A glycine, wedged between an alanine and a proline, leaves a bare spot on the helical face of the target, a Pseudonocardiaceae nucleotidyl transferase of the AbiEii toxin family (type IV toxin-antitoxin system). Around it lie small and nonpolar side chains, bordered by charged ones.

Target sequence: MVDHEVRRIGALDPRDQRTFEIKVAGPAALLVSKIVKIAERREQPHRLKPKDGLDVLRLLRAIDTAPLASSLARVAEDELPSTVVAGAVEDLRGLAGGPEELLPRLAAEAEMGFSDPDEIKMSVVVLVEDLLQEFDGLRRR

The starting binder has 69 residues and two helices: NEEEEEKKELKEEIIDFLDDMFDKAIEAAEKAWKKTEDEEELIAIILFMFIASFIYLKLRAAIKEYFNQ

Folding the sequences together gives this model.
């Protein structure tokens, strides 16, 4: 309810562009944070939390791919060390390179009993692929 | 060899503590997000999550850089 209602209210309110920009910029930083943590814990499976994978999927579903990719590129250039963002992007490629990789498996595990795990896994893979294609397109020149 | 392993263990311990604190901060914000129906409070929670993520990433990078020198 809350995250869905905020997006709809933002679209109808004259303040929407400030709220939308905050939401898009915040999720980019949060996405990087989740990926850094998941990637580090790859070697420590007992510290992995399936909810972190689900949070990544939720972020990818909540934000249009092109704005998210743009925010990620801006954060890399202006606000965070570029090596941190570049490292997270490279980790994301490996973590979601196929439906049986770690990130899709975590998201599906968190939704076990509520959603089709194969659908969840493919959603992660497709959305990450779309994000990476947009991000890579912005970095080329 | 033994000094390098002790330094690696300390770095990992500090990073694990920071990760855990960040996890708790985000979980608290998500719980508050689910409870709130006030738009101003919702915006504040989102802003907190953004700021916390930014600080977390900067601290994490600084810790790693310190231990790699």

All structures and binding effects described here are computed, and none has been measured. Each candidate mutates the best design so far and is compared with it. Mutated residues always belong to the binder, and the partners they touch to the target.

## Candidate 1

Tyr56 to Asp and Leu57 to His alter neighbours on the second helix. Tyr56 rests on the target's Ser33, and Leu57 on Val32, Ser33, Val36 and Leu80. Predicted affinity is lower, and the starting design stays. No reliable pose emerges, but polar side chains probably suit this largely hydrophobic patch poorly.

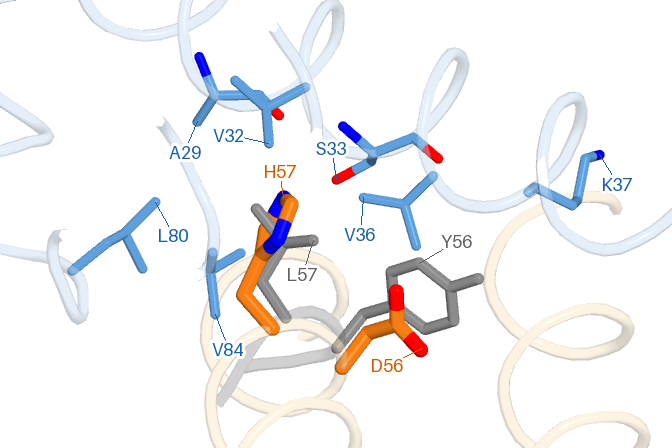
Leu57 to His and Tyr56 to Asp, overlaid on the earlier pose near Val32, Ser33, Val36 and Leu80, with old side chains gray, new ones orange and target residues blue. Each close-up shows one of several predicted models, with close polar atoms joined by dashes; the text goes by what most predictions agree on, which may be fewer bonds.

## Candidate 2

Glu27 to Gln removes a first-helix salt bridge to the target's Lys49, while Tyr56 to Trp enlarges the ring against Ser33. The computed outcome is a wash, and neither is kept. The pose is uncertain, though the bridge seems dispensable and a larger ring tolerable.

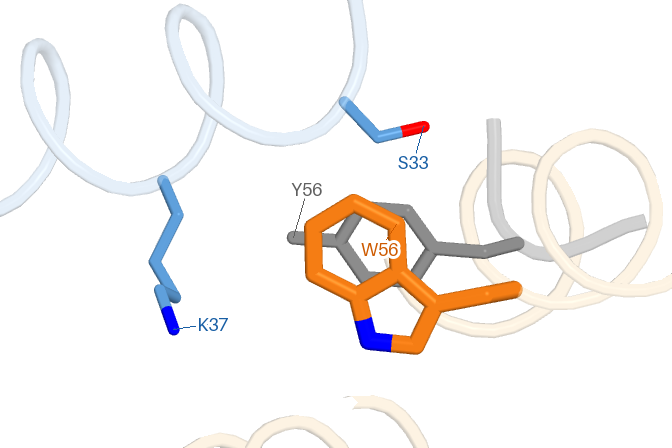
Tyr56 to Trp beside the target's Ser33 and Lys37.

## Candidate 3

Glu39 to Lys reverses a second-helix charge paired with the target's Arg15. Once it is made, the modelled interaction is roughly preserved, and the mutation is set aside. Lys39 only grazes the target's Asp16, while the binder's Phe50 loses Ala29 and its Leu57 loses Val36. The original pair apparently contributes little.

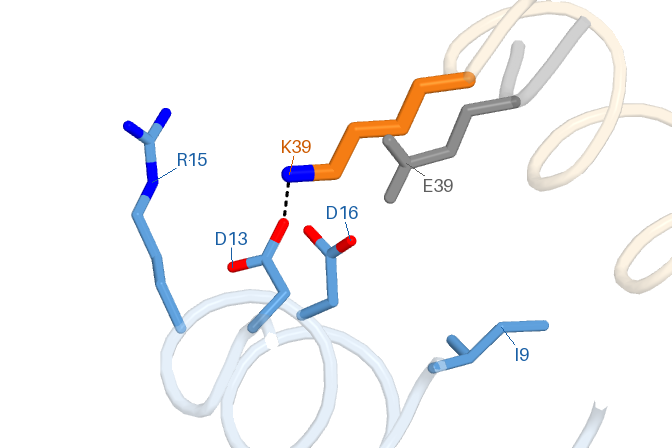
Glu39 to Lys near the target's Arg15 and Asp16.

## Candidate 4

Asp19 to Glu lengthens a first-helix acid lying against the target's Lys37, and Tyr56 to Asp removes the ring on Ser33. As a result, predicted affinity decreases, and both are discarded. The complex cannot be placed reliably; suspicion falls on Asp56, which both weakened candidates share.

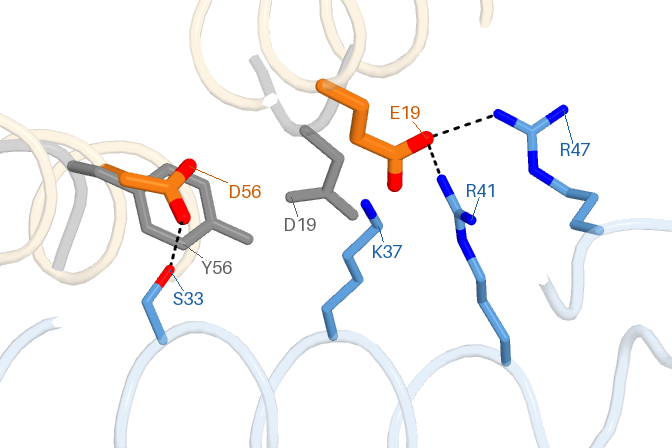
Asp19 to Glu and Tyr56 to Asp near the target's Ser33, Lys37 and Arg41.

## Candidate 5

Asp23 to Arg replaces a first-helix acid bridging the target's Lys37, Arg41 and Lys49. Arg60 to Val shortens a second-helix residue that lies on Val36 and pairs with Glu40. Modelled binding deteriorates, so neither is kept. No dependable pose results, but arginine would plausibly be repelled by the basic cluster, and valine cannot form a salt bridge.

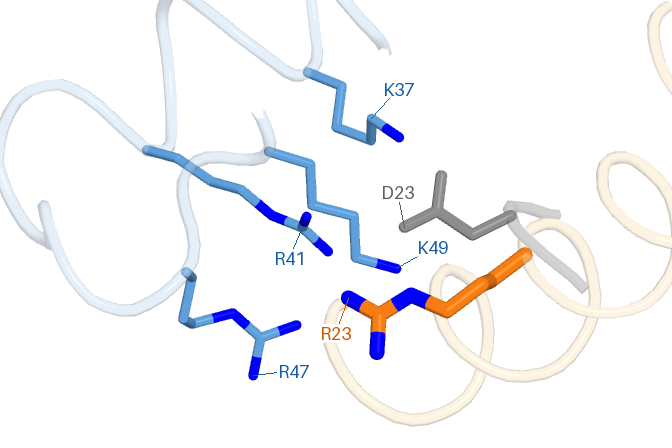
Asp23 to Arg, overlaid on the earlier pose near the target's Lys37, Arg41 and Lys49.

## Candidate 6

Tyr56 to Phe strips the hydroxyl from the ring on the target's Ser33. Predicted affinity is seemingly the same, and tyrosine stays. Although the pose is doubtful, this single mutation suggests that the hydroxyl matters little.

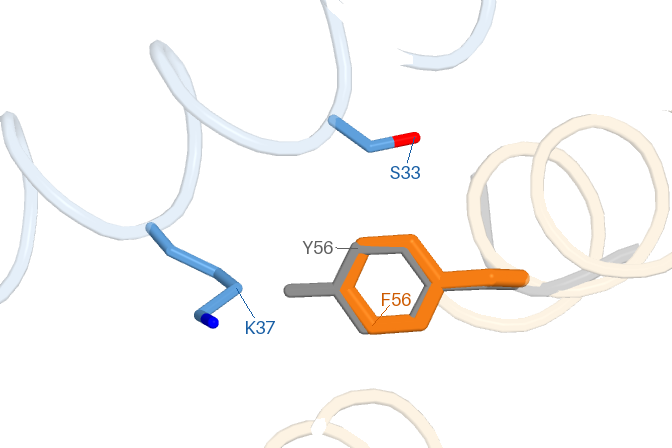
Tyr56 to Phe beside the target's Ser33 and Lys37.

## Candidate 7

Leu42 to Phe enlarges a second-helix residue with no consistent partner, and Tyr56 to Glu puts an acid at the Ser33 contact. The predicted outcome is a loss, and both are dropped. There is no trustworthy pose. Acids at 56 have accompanied losses whereas rings have been neutral, suggesting a need for aromatic packing, though no acid is tested alone.

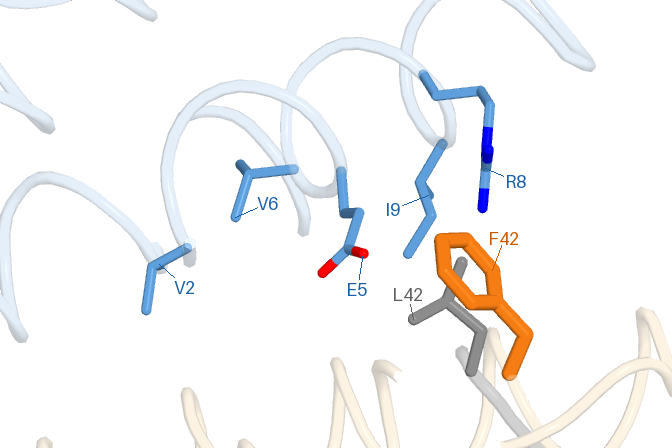
Leu42 to Phe near the target's Val2, Val6 and Ile9.

## Candidate 8

Ile46 to Trp adds bulk on the second helix against the target's Lys23, while Leu57 to Ser shrinks the residue covering Val32, Ser33, Val36 and Leu80. Once both are made, the computed interaction is undermined, and neither is retained. With the pose unresolved, either crowding at 46 or lost hydrophobic cover at 57 could be responsible.

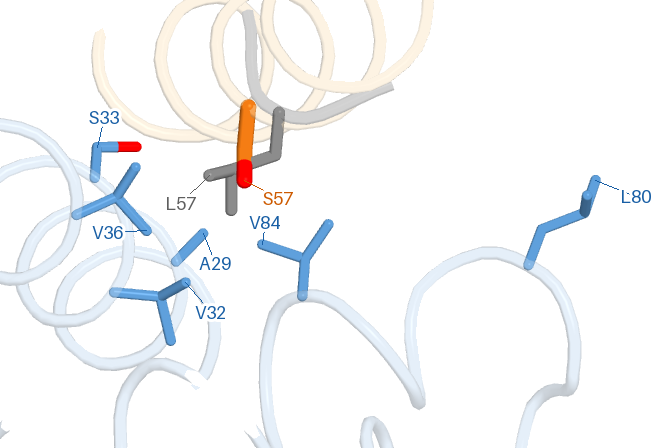
Leu57 to Ser facing the target's Val32, Ser33, Val36 and Leu80.

## Candidate 9

Phe22 to Arg replaces a first-helix ring on the target's Ser33, and Phe50 to Ser a second-helix ring over Ala25, Gly26 and Ala29. Predicted affinity decreases, leaving the starting design in place. The geometry is uncertain, but such small target residues probably need a broad nonpolar partner, which serine cannot supply.

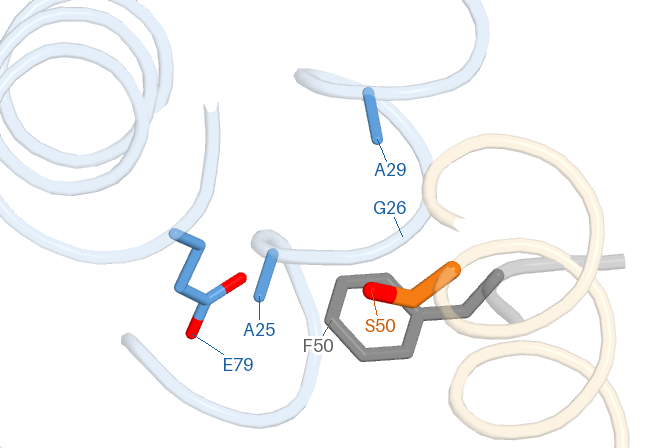
Phe50 to Ser over the target's Ala25, Gly26 and Ala29.

## Candidate 10

Glu12 to Phe changes a first-helix residue that has no stable partner. Predicted binding improves greatly, and this becomes the best design so far. Phe12 lies against the target's Gln44 and Arg47. Elsewhere, the binder's Glu39 gains a salt bridge to Lys23, and its Glu30 no longer sits near the like-charged Asp55. The ring probably extends the interface by covering long polar side chains, perhaps with a cation-pi interaction at the arginine.

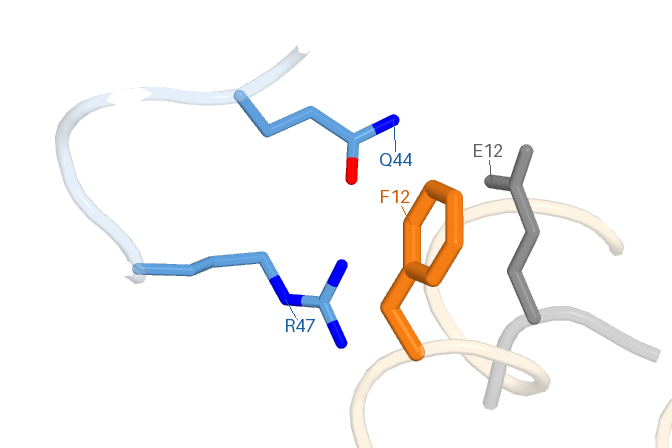
Glu12 to Phe beside the target's Gln44 and Arg47.

## Candidate 11

Ala28 to Lys alters a first-helix position without lasting contacts, and Met49 to Ile a second-helix residue that just brushes the target's Leu30. Predicted affinity is higher, and both are carried forward. Lys28 still has no partner, whereas Ile49 settles onto Gly26 and Leu30; the binder's Leu57 loses a contact with Val84. Branched isoleucine may fill the space over the glycine better, although its effect is not isolated.

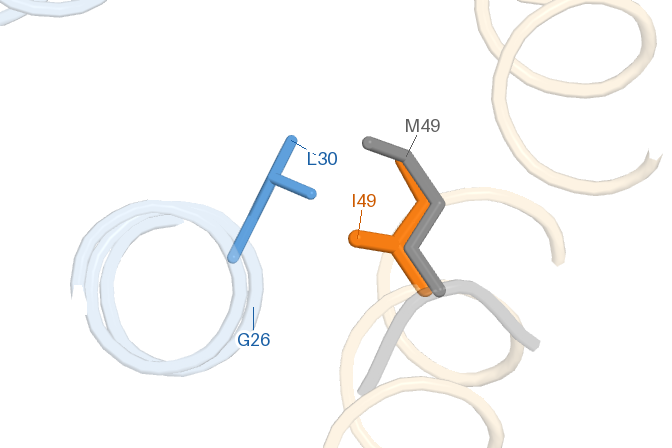
Met49 to Ile beside the target's Gly26 and Leu30.

## Candidate 12

Phe12 to Trp enlarges the ring now lying on the target's Glu40, Gln44 and Arg47, and Ser53 to Leu enlarges a second-helix residue on Ala29. The computed outcome is a large loss, and both are rejected. Trp12 keeps the same partners, while Leu53 touches Ala29 and Ser33. Some contacts form elsewhere, but the binder's Phe22 loses Leu30, Glu39 loses Lys23 and Ile43 loses Thr19. Leucine may wedge the helices apart, though tryptophan could share the blame.

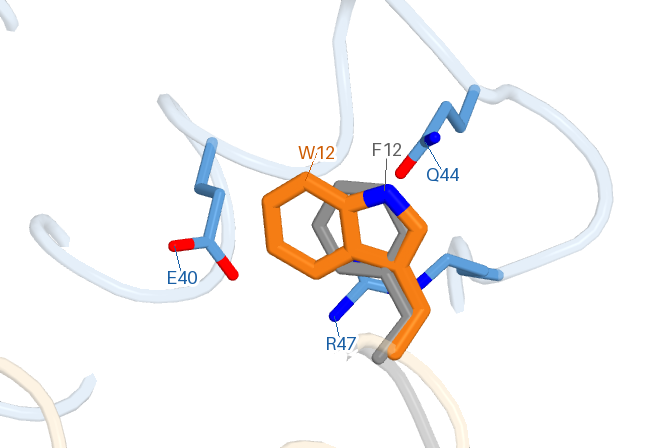
Phe12 to Trp against the target's Glu40, Gln44 and Arg47.

## Candidate 13

Ile43 to Leu reshapes a second-helix residue resting on the target's Thr19. Once it is made, the modelled interaction is about as strong as before, and isoleucine stays. Leu43 leans on Lys23 instead, and the binder's Leu57 regains Val84. One contact apparently substitutes for another.

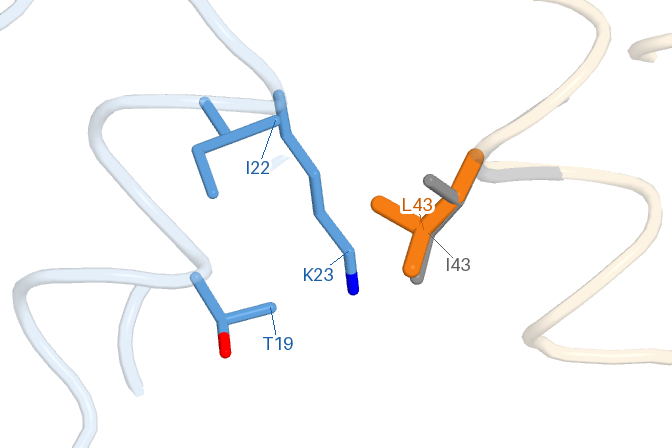
Ile43 to Leu near the target's Thr19 and Lys23.

## Candidate 14

Lys8 to Gln neutralizes a first-helix residue skimming the target's Gln44, and Phe54 to Leu trims a second-helix residue on Glu79 and Leu80. As a result, predicted affinity increases, and both are adopted. Gln8 has no steady partner, and Leu54 touches Leu80. The contacts do not explain the gain; leucine may simply fit more comfortably.

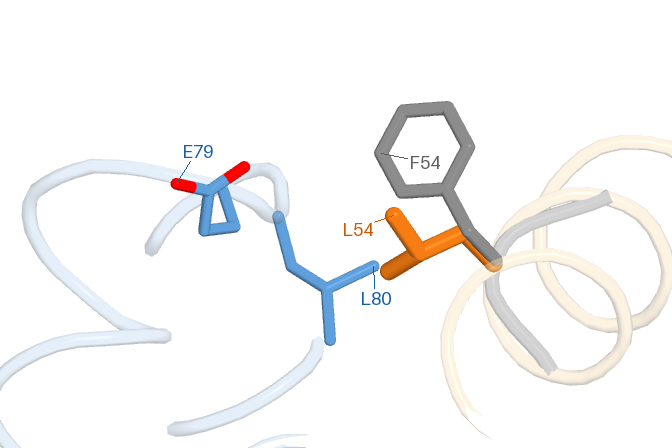
Phe54 to Leu beside the target's Glu79 and Leu80.

## Candidate 15

Ile26 to Ala and Glu30 to Leu change first-helix residues touching the target's Leu30 and Met1, respectively. Modelled binding deteriorates, and neither is kept. Ala26 hardly reaches the target's Leu30, which the new leucine now touches, and the binder's Glu27 comes near the like-charged Asp55. The new packing may not repay the loss of isoleucine and the added repulsion.

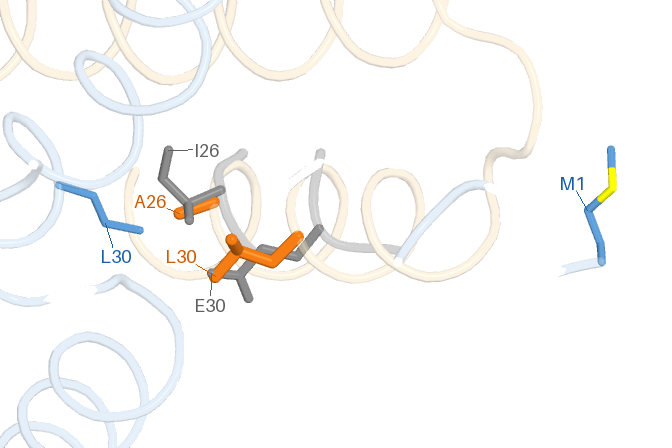
Glu30 to Leu and Ile26 to Ala near the target's Met1 and Leu30.

## Candidate 16

Lys35 to Glu reverses a first-helix charge with no regular partner, and Leu54 to Met replaces the residue on the target's Leu80. Predicted affinity is lower, and both are discarded. Glu35 remains unengaged, while Met54 leaves Leu80 and only grazes Ala29. That lost packing is a plausible cause, though the charge reversal may contribute.

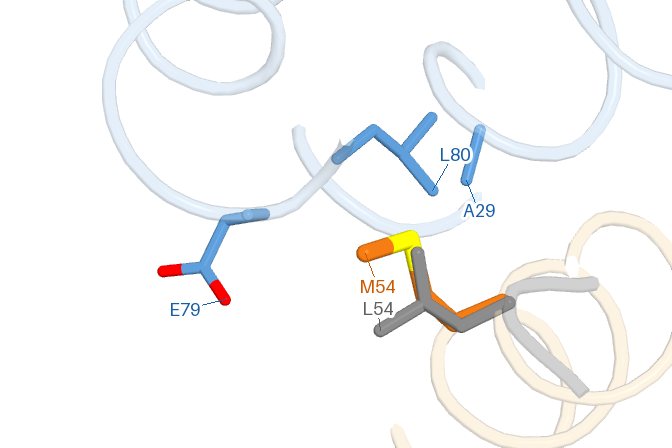
Leu54 to Met near the target's Ala29, Glu79 and Leu80.

## Candidate 17

Ile46 to Leu moves the branch point of a side chain lying on the target's Lys23. The predicted outcome is a gain, and the mutation is kept. Leu46 retains Lys23 and also reaches Pro27. Shape rather than size seems decisive, since these residues are isomers and the bulkier tryptophan appeared in a weakened candidate.

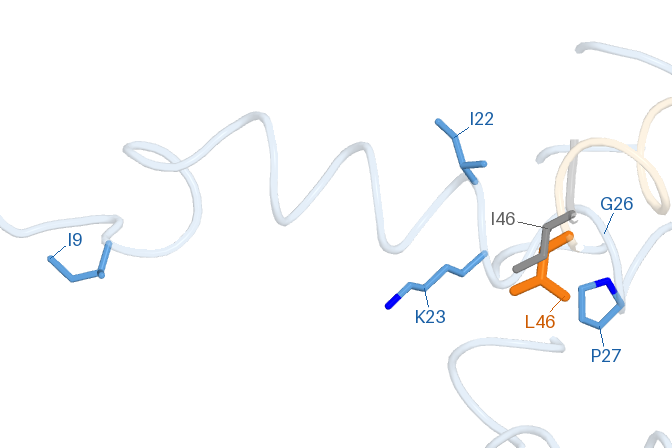
Ile46 to Leu beside the target's Lys23, Gly26 and Pro27.

## What the target wants

The best design overall is candidate 17, which carries Lys8 to Gln, Glu12 to Phe, Ala28 to Lys, Ile46 to Leu, Met49 to Ile and Phe54 to Leu. Its interface is modelled with confidence, and it is predicted to bind far better than the start.

Final sequence: NEEEEEKQELKFEIIDFLDDMFDKAIEKAEKAWKKTEDEEELIAILLFIFIASLIYLKLRAAIKEYFNQ

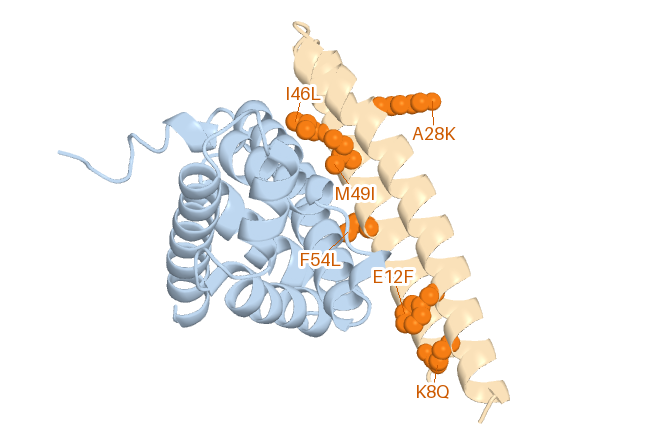
The final complex, with the target pale blue, the binder pale orange and side chains that differ from the start as orange spheres.

The predictions favor nonpolar cover around the target's Gly26, supplied by the binder's Leu46, Ile49 and Phe50. The binder's Phe22 and Ile26 cover Leu30, its Leu54 meets Leu80, and its Leu57 spans Val32, Val36 and Leu80. An aromatic ring suits position 56 against Ser33, and a small residue appears to suit 53 against Ala29.

At the polar border, the clearest preference is for phenylalanine at binder position 12, against Glu40, Gln44 and Arg47. The model also places the binder's Asp16, Asp19 and Asp23 opposite the basic Lys37, Arg41 and Arg47, and its Arg60 opposite Glu40.

The predictions argue against acids at 56, polar residues at 50 or 57, a positive charge at 23, alanine at 26, methionine at 54 and extra bulk at 53. These cautions come from paired mutations, so they are less secure than the isolated preferences for Phe12 and Leu46.